# Side-chain swaps in a minibinder against a Streptomyces protein

Target, a nucleoside 2-deoxyribosyltransferase domain-containing protein from Streptomyces, possibly a single domain of it: MRYVEAPEEFTGPGLCLFLAGGISDCPDWQKTTTAALDDLDVTVFNPRRNHFPVHAPNAEAAQVAWEYSHLRRADLVMFWFPDSPSSHQPIALYELGMAAASQATDLIVGADLGYVRRTNVVAQLEHACPGLHVHATFADTIASCRTAIRTAR

Starting binder: NDIIDAIEAEPDPEKAIELAQEELVKVQRAFEAAGEDDPELQQELDDFGGQLYIKLLQLRRERRRQQ

Here is the predicted structure of the unmutated complex.
């Protein structure tokens, strides 16, 4: 596994996976996922930064640009919506809408049973991506993601 | 299992994709309807749905290669 964290740019070849989903007030599920994929031949894009520059005036715009370009590069996107009582995770929902409109990117989607917008995610995806399975647990979402990477060849 | 056999036996890739999509829609609806009141059924549906979805992704990748 190759690990690429924002704001590091990646321009290389190979299968690329983007980790989309909750960050603010969410467990660091991105770290757990990268550890679970360590044995696989994949490049993982993590938008969740260990060190965010609190004083950079263009930090948000740069982050959005990084996320946009790496979402477009990704061959596979894993979406995880943890149960976060303080956030509907609007950026993750926005990114899901953009990714669901693409025919070229495979999606693995999971949403905790307690995630407040789970019913909306399921209903929207029934129209946008008929047959896309929305997992109920993080463990099953990771297992599906691992299988999708192994079969992507 | 009967549906997986039917999908694998279907020679038309567009029909195979449609069969998989239709079954997955039913599975997802059954999963949401079962809720937390039947956790064994929930788990069976999540396992089957995940397995069938990987098959759907494989069918779509194959279609893209042929076009």
């Amino acid at each position: 596994m190759r690990y690429v964290e924002a704001p590091e740019e990646f321009t290389g070849p190979g299968l690329c996976l983007f980790l989309a989903g909750g960050i603010s007030d969410c467990p660091d599920w991105q770290k757990t996922t990268t550890a679970a994929l360590d044995d696989l031949d994949v490049t993982v894009f993590n938008p969740r930064r260990n060190h965010f520059p609190v004083h950079a005036p263009n930090a948000e715009a740069a982050q959005v640009a990084w996320e946009y370009s790496h979402l477009r590069r990704a061959d596979l996107v894993m979406f995880w919506f943890p149960d976060s009582p303080s956030s509907h995770q609007p950026i993750a929902l926005y990114e899901l809408g953009m990714a669901a409109a693409s025919q070229a990117t495979d999606l693995i989607v999971g949403a905790d049973l307690g995630y407040v917008r789970r019913t909306n995610v399921v209903a929207q995806l029934e129209h946008a991506c008929p047959g896309l399975h929305v997992h109920a647990t993080f463990a099953d979402t990771i297992a599906s993601c691992r299988t999708a990477i192994r079969t992507a060849r | 299992n009967d549906i997986i056999d039917a999908i694998e036996a279907e020679p038309d890739p567009e029909k195979a994709i449609e069969l998989a999509q239709e079954e997955l829609v039913k599975v997802q609806r059954a999963f949401e309807a079962a809720g937390e009141d039947d956790p064994e059924l929930q788990q069976e549906l999540d396992d089957f749905g995940g397995q069938l979805y990987i098959k759907l992704l494989q069918l779509r990748r194959e279609r893209r290669r042929q076009q």

The site combined the target's strand residues Asp106 to Ile108, a loop from Pro130 to Thr137, and helices bearing Arg118, Val122, Glu126 and Asp140 to Thr151. The 67-residue binder met it mainly through helices 2 and 3. Every residue named here with a number above 67 belongs to the target. All structures and binding effects were computed; none was measured.

## Mutant 1: R65G

The binder's Arg65, late in helix 3, hydrogen-bonded to the backbone of the target's Arg153. Given R65G, the mutant was expected to roughly equal the starting design in binding. Glycine made no lasting contact, suggesting that this peripheral bond contributed little. Arg65 was retained.

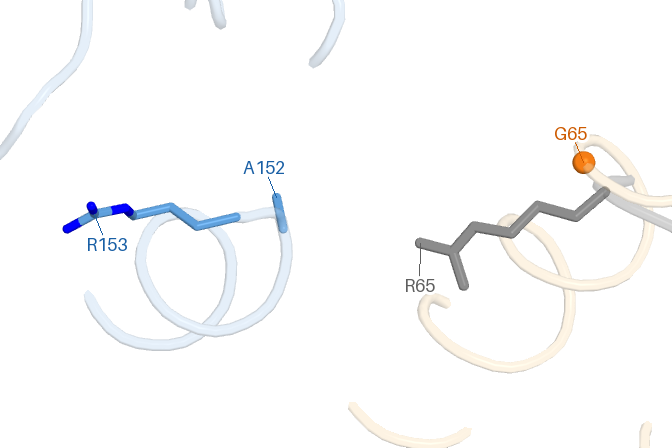
R65G beside target Ala152 and Arg153, with the old side chain gray, the new one orange and target residues blue. Dashes in these pictures mark polar contacts in a single prediction; the text goes by what most predictions agree on, which may be fewer bonds.

## Mutant 2: L24V + D46E

Leu24 in helix 2 rested on the target's Gly131, while Asp46 in helix 3 hydrogen-bonded to His133 and His135, close to the like-charged Asp140. The mutant was predicted to bind about as tightly as the starting design. Val24 touched Gly131 and His133, and Glu46 kept the histidine bonds, so these conservative swaps apparently preserved what mattered. Neither was kept.

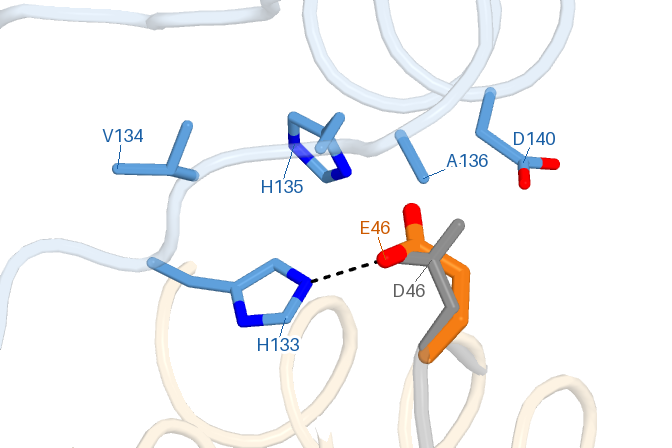
D46E with target His133, His135 and Asp140.

## Mutant 3: L24S + R61W

Besides Leu24, this mutant changed Arg61 in helix 3, which formed a salt bridge with the target's Asp106, hydrogen-bonded to Thr151 and touched Ala152. With both swaps, the modelled complex was more stable, and this became the best design so far.

Ser24 added a hydrogen bond to the Gly131 backbone. Trp61 hydrogen-bonded to Asp106 and lay against Ala148, Thr151 and Ala152; an indole can donate a bond while covering small side chains. Either swap, or both, could explain the gain.

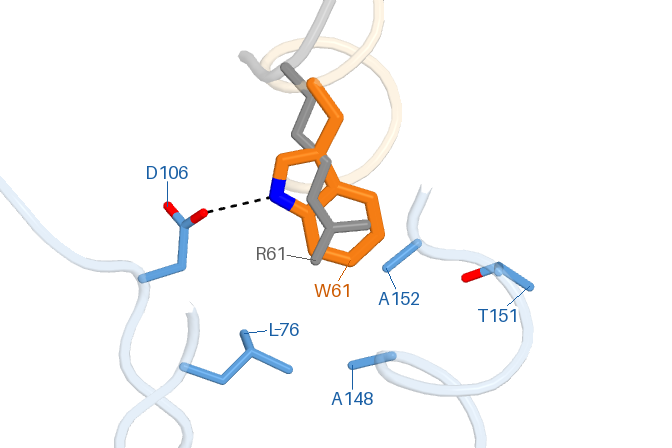
R61W among target Asp106, Ala148, Thr151 and Ala152.

## Mutant 4: E32Q + D46Q

Glu32 in helix 2 paired with the target's Arg118 and touched Val122, while Asp46 bonded to His133, His135 and the Ala136 backbone. The mutant was expected to fall short of the best design so far in binding. Gln32 lost the salt bridge, and Gln46 gave up the histidines while gaining a bond to Asp140. Removing either charge may have been costly, and both acids stayed.

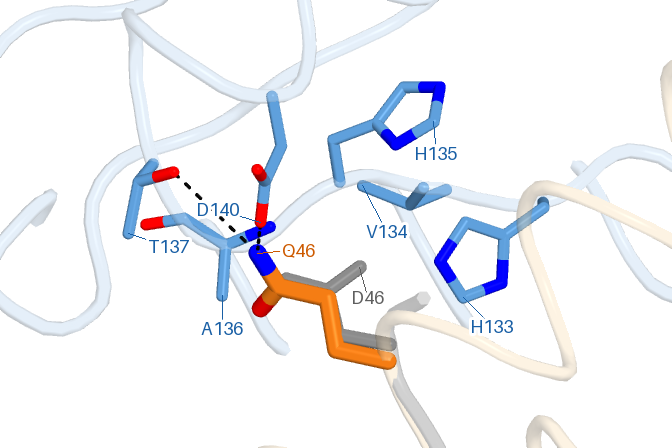
D46Q near target His133, His135, Ala136 and Asp140.

## Mutant 5: F31Y + R60W

Phe31 in helix 2 lay against the target's His133 and Ala136, and Arg60 in helix 3 only grazed Pro130. Predicted binding was far weaker than for the best design so far. The mutant could not be placed reliably on the target, so no contacts explained its rejection, although both swaps added bulk.

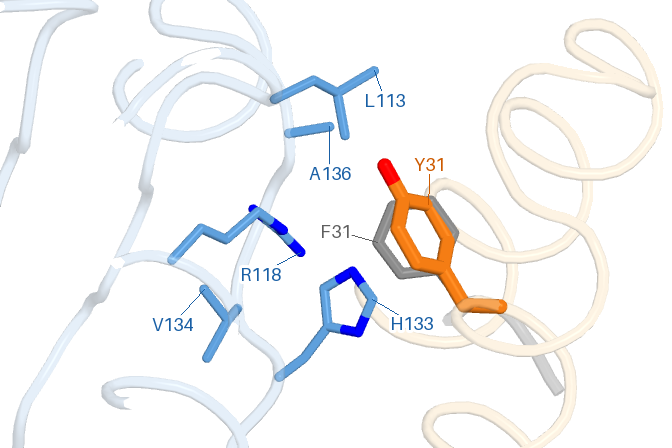
F31Y, laid onto the earlier design's pose, near target Leu113, Arg118, His133 and Ala136.

## Mutant 6: R29Y

Arg29 in helix 2 formed a salt bridge with the target's Glu126. With R29Y, the computed complex was about as stable as before. Tyrosine found no regular partner, so the bridge seemed dispensable, as ion pairs competing with water often are. The swap was not adopted.

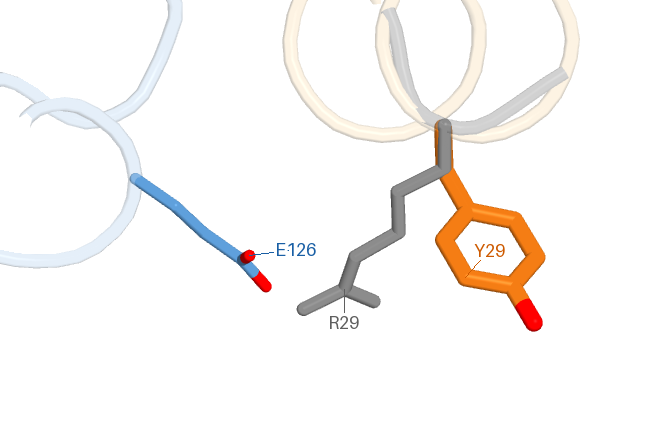
R29Y beside target Glu126.

## Mutant 7: G50I + Y53T

In helix 3, Gly50 sat just within reach of the target's His133, His135 and Ser144. Tyr53 bonded to the Leu107 backbone and covered Gly131 to His133. The mutant was expected to fall far short of the best design so far in binding, and was dropped.

Thr53 offered only a bond to the His133 backbone, while Ile50 pressed against His135 and Asp140, and Asp46 lost its His135 bond. Both the missing ring and crowding at position 50 were plausible causes.

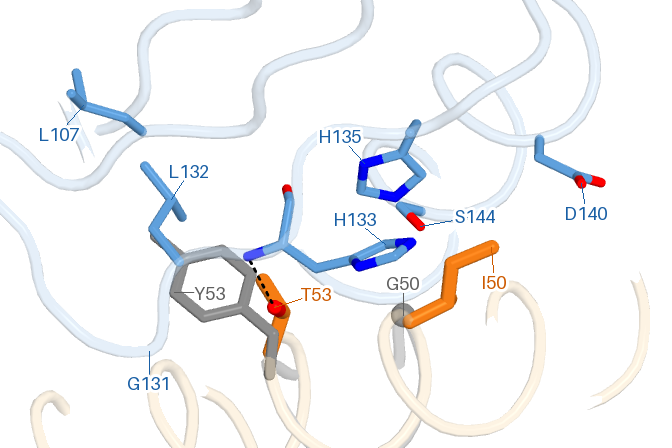
G50I + Y53T with target Leu107, Gly131 to His133, His135 and Asp140.

## Mutant 8: Q42L

Gln42, early in helix 3, brushed the target's Leu113. The Q42L mutant was predicted to bind more tightly and replaced the best design so far. Leu42 itself made no persistent contact, though the binder's Phe31 shifted from His133 to Leu113. The contacts did not clearly explain the gain; leucine may have steadied the helix or its nonpolar surroundings.

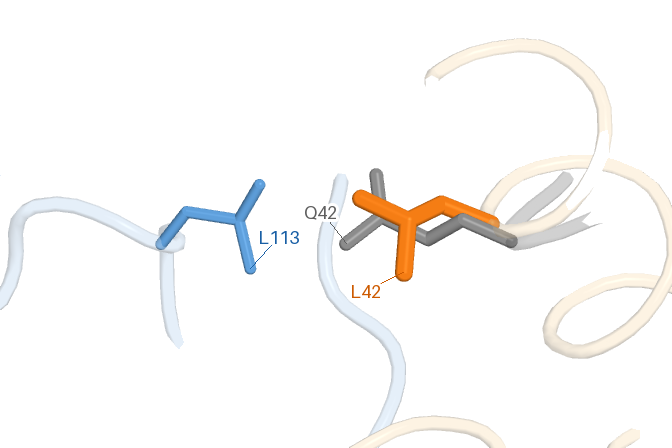
Q42L near target Leu113.

## Mutant 9: Q28K + L57I

Gln28 in helix 2 touched the target's Val122 and hydrogen-bonded to His133 and the Val134 backbone. Leu57 in helix 3 leaned on Asp106. With these swaps, the modelled complex was far less stable, and neither was kept.

Ile57 still touched Asp106, but Lys28 turned to a salt bridge with Glu126, and Ser24 lost its Gly131 bond. The loss of glutamine's bonds to the loop seemed the likelier cause, though it was not isolated.

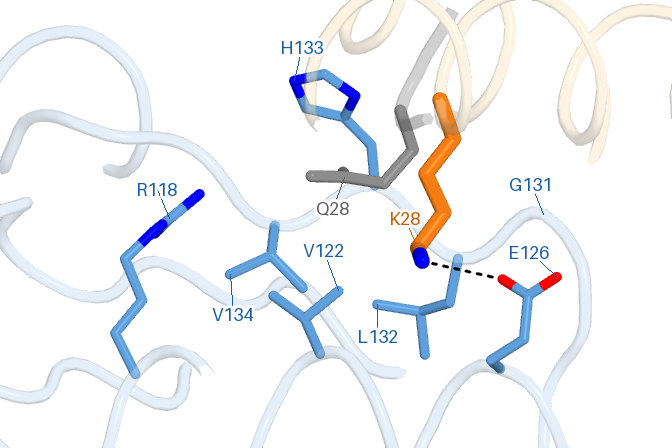
Q28K among target Val122, Glu126, His133 and Val134.

## Mutant 10: Q21K

Gln21 in helix 2 rested against the target's Pro130. Given Q21K, the mutant was expected to roughly match the best design so far in binding. Lysine made the same contact, which probably required no particular end group. Gln21 remained.

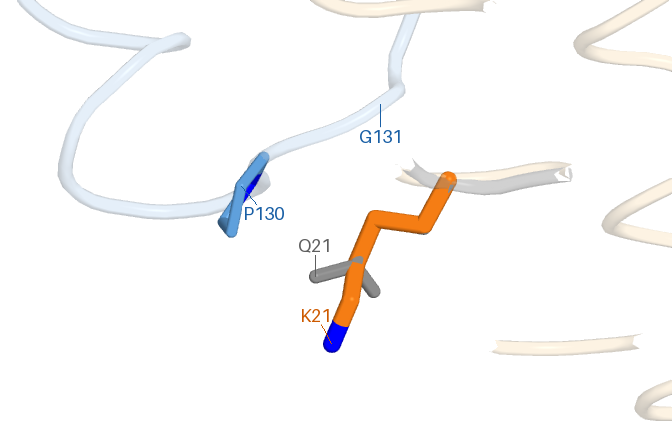
Q21K beside target Pro130 and Gly131.

## Mutant 11: K15A

Lys15 in helix 2 had no regular contact with the target. The K15A mutant was predicted to bind about as tightly as the best design so far. Alanine likewise stayed clear, consistent with a position outside the interface, and was not carried forward.

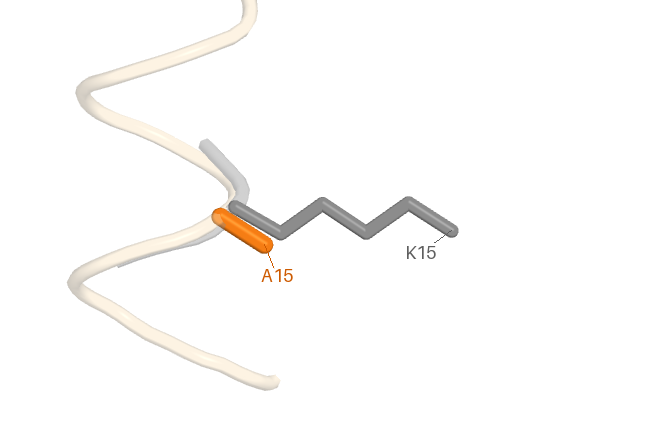
K15A, with no target residue close enough to be drawn.

## Mutant 12: Q28R + I54Q

Gln28 held the target's His133 and Val134, while Ile54 in helix 3 nestled against Ser144 and Ala148. The computed complex was far less stable with this pair, which was discarded. Arg28, like lysine, traded the loop bonds for a bridge to Glu126. Gln54 bonded to Ser144 and touched Thr147 but left Ala148. The new polar contacts apparently could not replace the original fit.

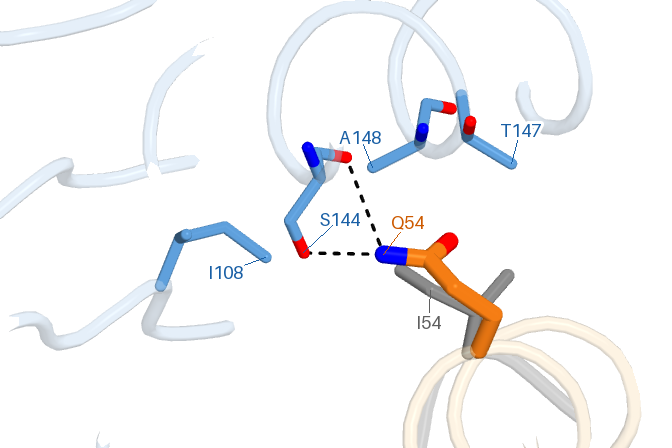
I54Q near target Ile108, Ser144, Thr147 and Ala148.

## Mutant 13: Q43E + I54Q

Gln43 in helix 3 hydrogen-bonded to the target's Asp140, and Ile54 again started against Ser144 and Ala148. The mutant was expected to fall short of the best design so far in binding. Glu43 lost the bond, plausibly through charge repulsion, and Gln54 behaved as before. Asp46 also let go of His135. Neither swap could be blamed alone, and neither was kept.

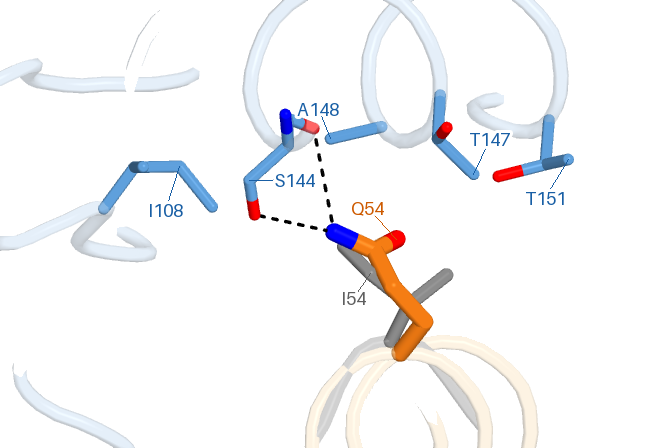
I54Q with target Ser144, Thr147, Ala148 and Thr151.

## Mutant 14: Q21K + F31V

Gln21 touched the target's Pro130, and Phe31 now lay against Leu113 and Ala136. The mutant was predicted to bind more tightly, becoming the best design so far.

Both new side chains only skimmed the target, but the binder's Glu36 reached Leu113, and Leu42 and Asp46 reached Ala136. Since Q21K alone had been neutral, F31V probably drove the gain, perhaps by letting its neighbors settle closer.

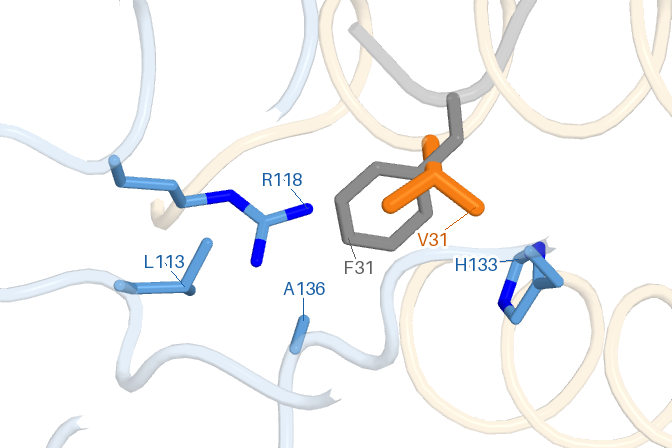
F31V among target Leu113, Arg118, His133 and Ala136.

## Mutant 15: Q43N + G49N

In helix 3, Gln43 now lightly touched the target's Asp140, and Gly49 lay just beside His133. With both swaps, the modelled complex was far less stable, and they were rejected. Asn43 lost contact. Asn49 bonded to His133, but Asp46 lost its bonds to His135 and the Thr137 backbone, suggesting that the added side chain displaced a better arrangement.

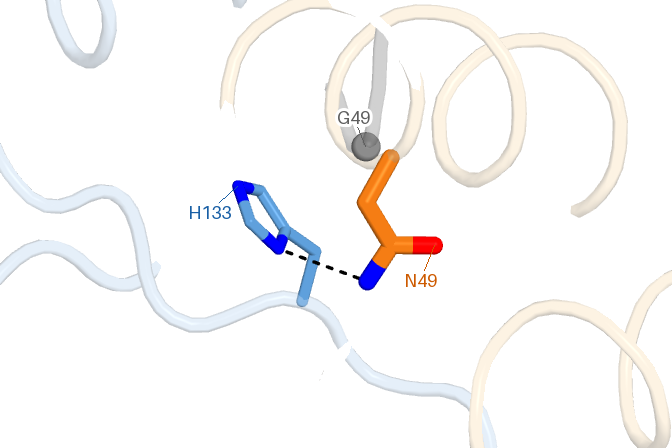
G49N beside target His133.

## Mutant 16: E32I + D47Y

Glu32 bridged to the target's Arg118, while Asp47 in helix 3 sat near the like-charged Asp140. The mutant was expected to fall far short of the best design so far in binding, and was set aside. Ile32 touched Val122 and Glu126, Tyr47 found no partner, and Gln28 shifted from His133 toward Pro130. Losing the Arg118 bridge may have let helix 2 slip, outweighing any relief from repulsion.

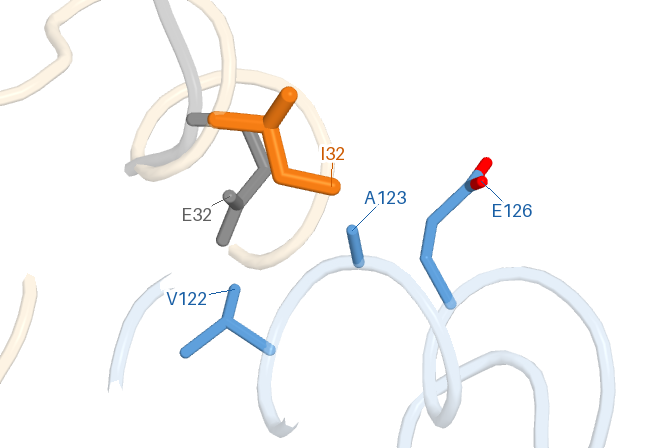
E32I near target Val122, Ala123 and Glu126, with the old binder laid onto the new pose.

## Mutant 17: Q28L + G49T

Gln28 bonded to the target's His133 and Val134, and Gly49 lay at the fringe of His133. The mutant was predicted to bind far less tightly than the best design so far, and was dropped. No trustworthy placement emerged. Leucine's inability to hydrogen-bond through its side chain and threonine's added bulk were both possible reasons.

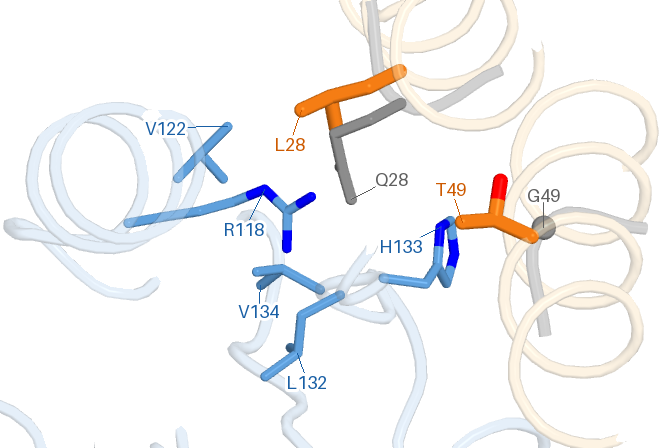
Q28L + G49T, laid onto the earlier design's pose, near target Val122, His133 and Val134.

## Mutant 18: G50L

Gly50 faced the target's His133, His135 and Ser144, making only faint contact. With G50L alone, the computed complex was far less stable, so glycine stayed. Leu50 touched His135, Ala143 and Ser144, but Asp46 lost its hold on Ala136 and Thr137, and Ile54 left Ser144. Like isoleucine earlier, leucine probably acted as a wedge where the helix needed to lie close.

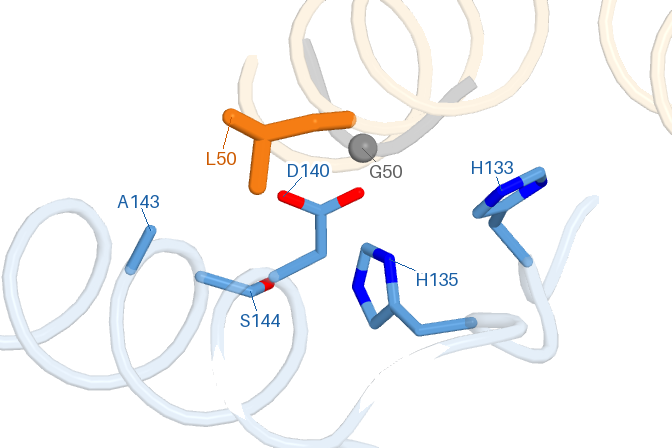
G50L among target His133, His135, Ala143 and Ser144.

## What the target wanted from a binder

The best design overall was mutant 14, carrying Q21K + L24S + F31V + Q42L + R61W. It was predicted to bind far better than the start, with a confidently modelled interface.

Final binder: NDIIDAIEAEPDPEKAIELAKEESVKVQRAVEAAGEDDPELLQELDDFGGQLYIKLLQLRWERRRQQ

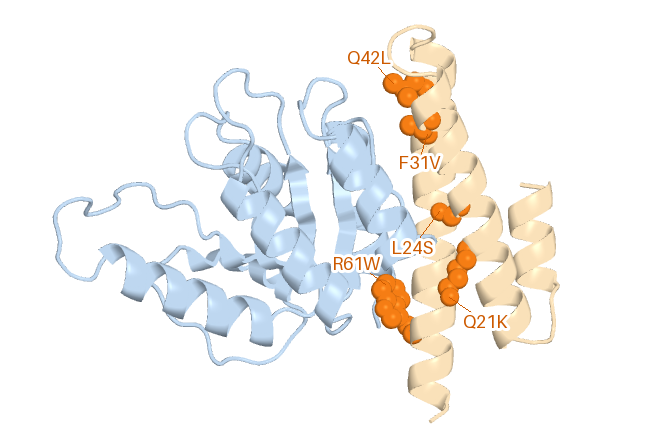
The final complex, with the target pale blue, the binder pale orange and side chains differing from the start as orange spheres.

The predictions favored a polar grip on the target's loop: binder Ser24 to the Gly131 backbone, Gln28 to His133 and Val134, and an acid at position 46 to His133 and His135. Around it, they favored Glu32 opposite Arg118, the Tyr53 ring across Leu107 and Gly131 to His133, nonpolar Ile54 against Ala148, and Trp61 between Asp106 and Ala152. A small nonpolar residue suited position 31, and leucine suited 42. Most of these preferences rested on paired swaps and were therefore tentative. Positions 15, 21, 29 and 65 tolerated the changes tried.

The predictions argued against bulk at Gly50 and probably Gly49, against replacing Gln28 with a basic or nonpolar residue, and against removing the charge of Glu32. New contacts were generally not favored when they cost the binder its existing bonds to the loop.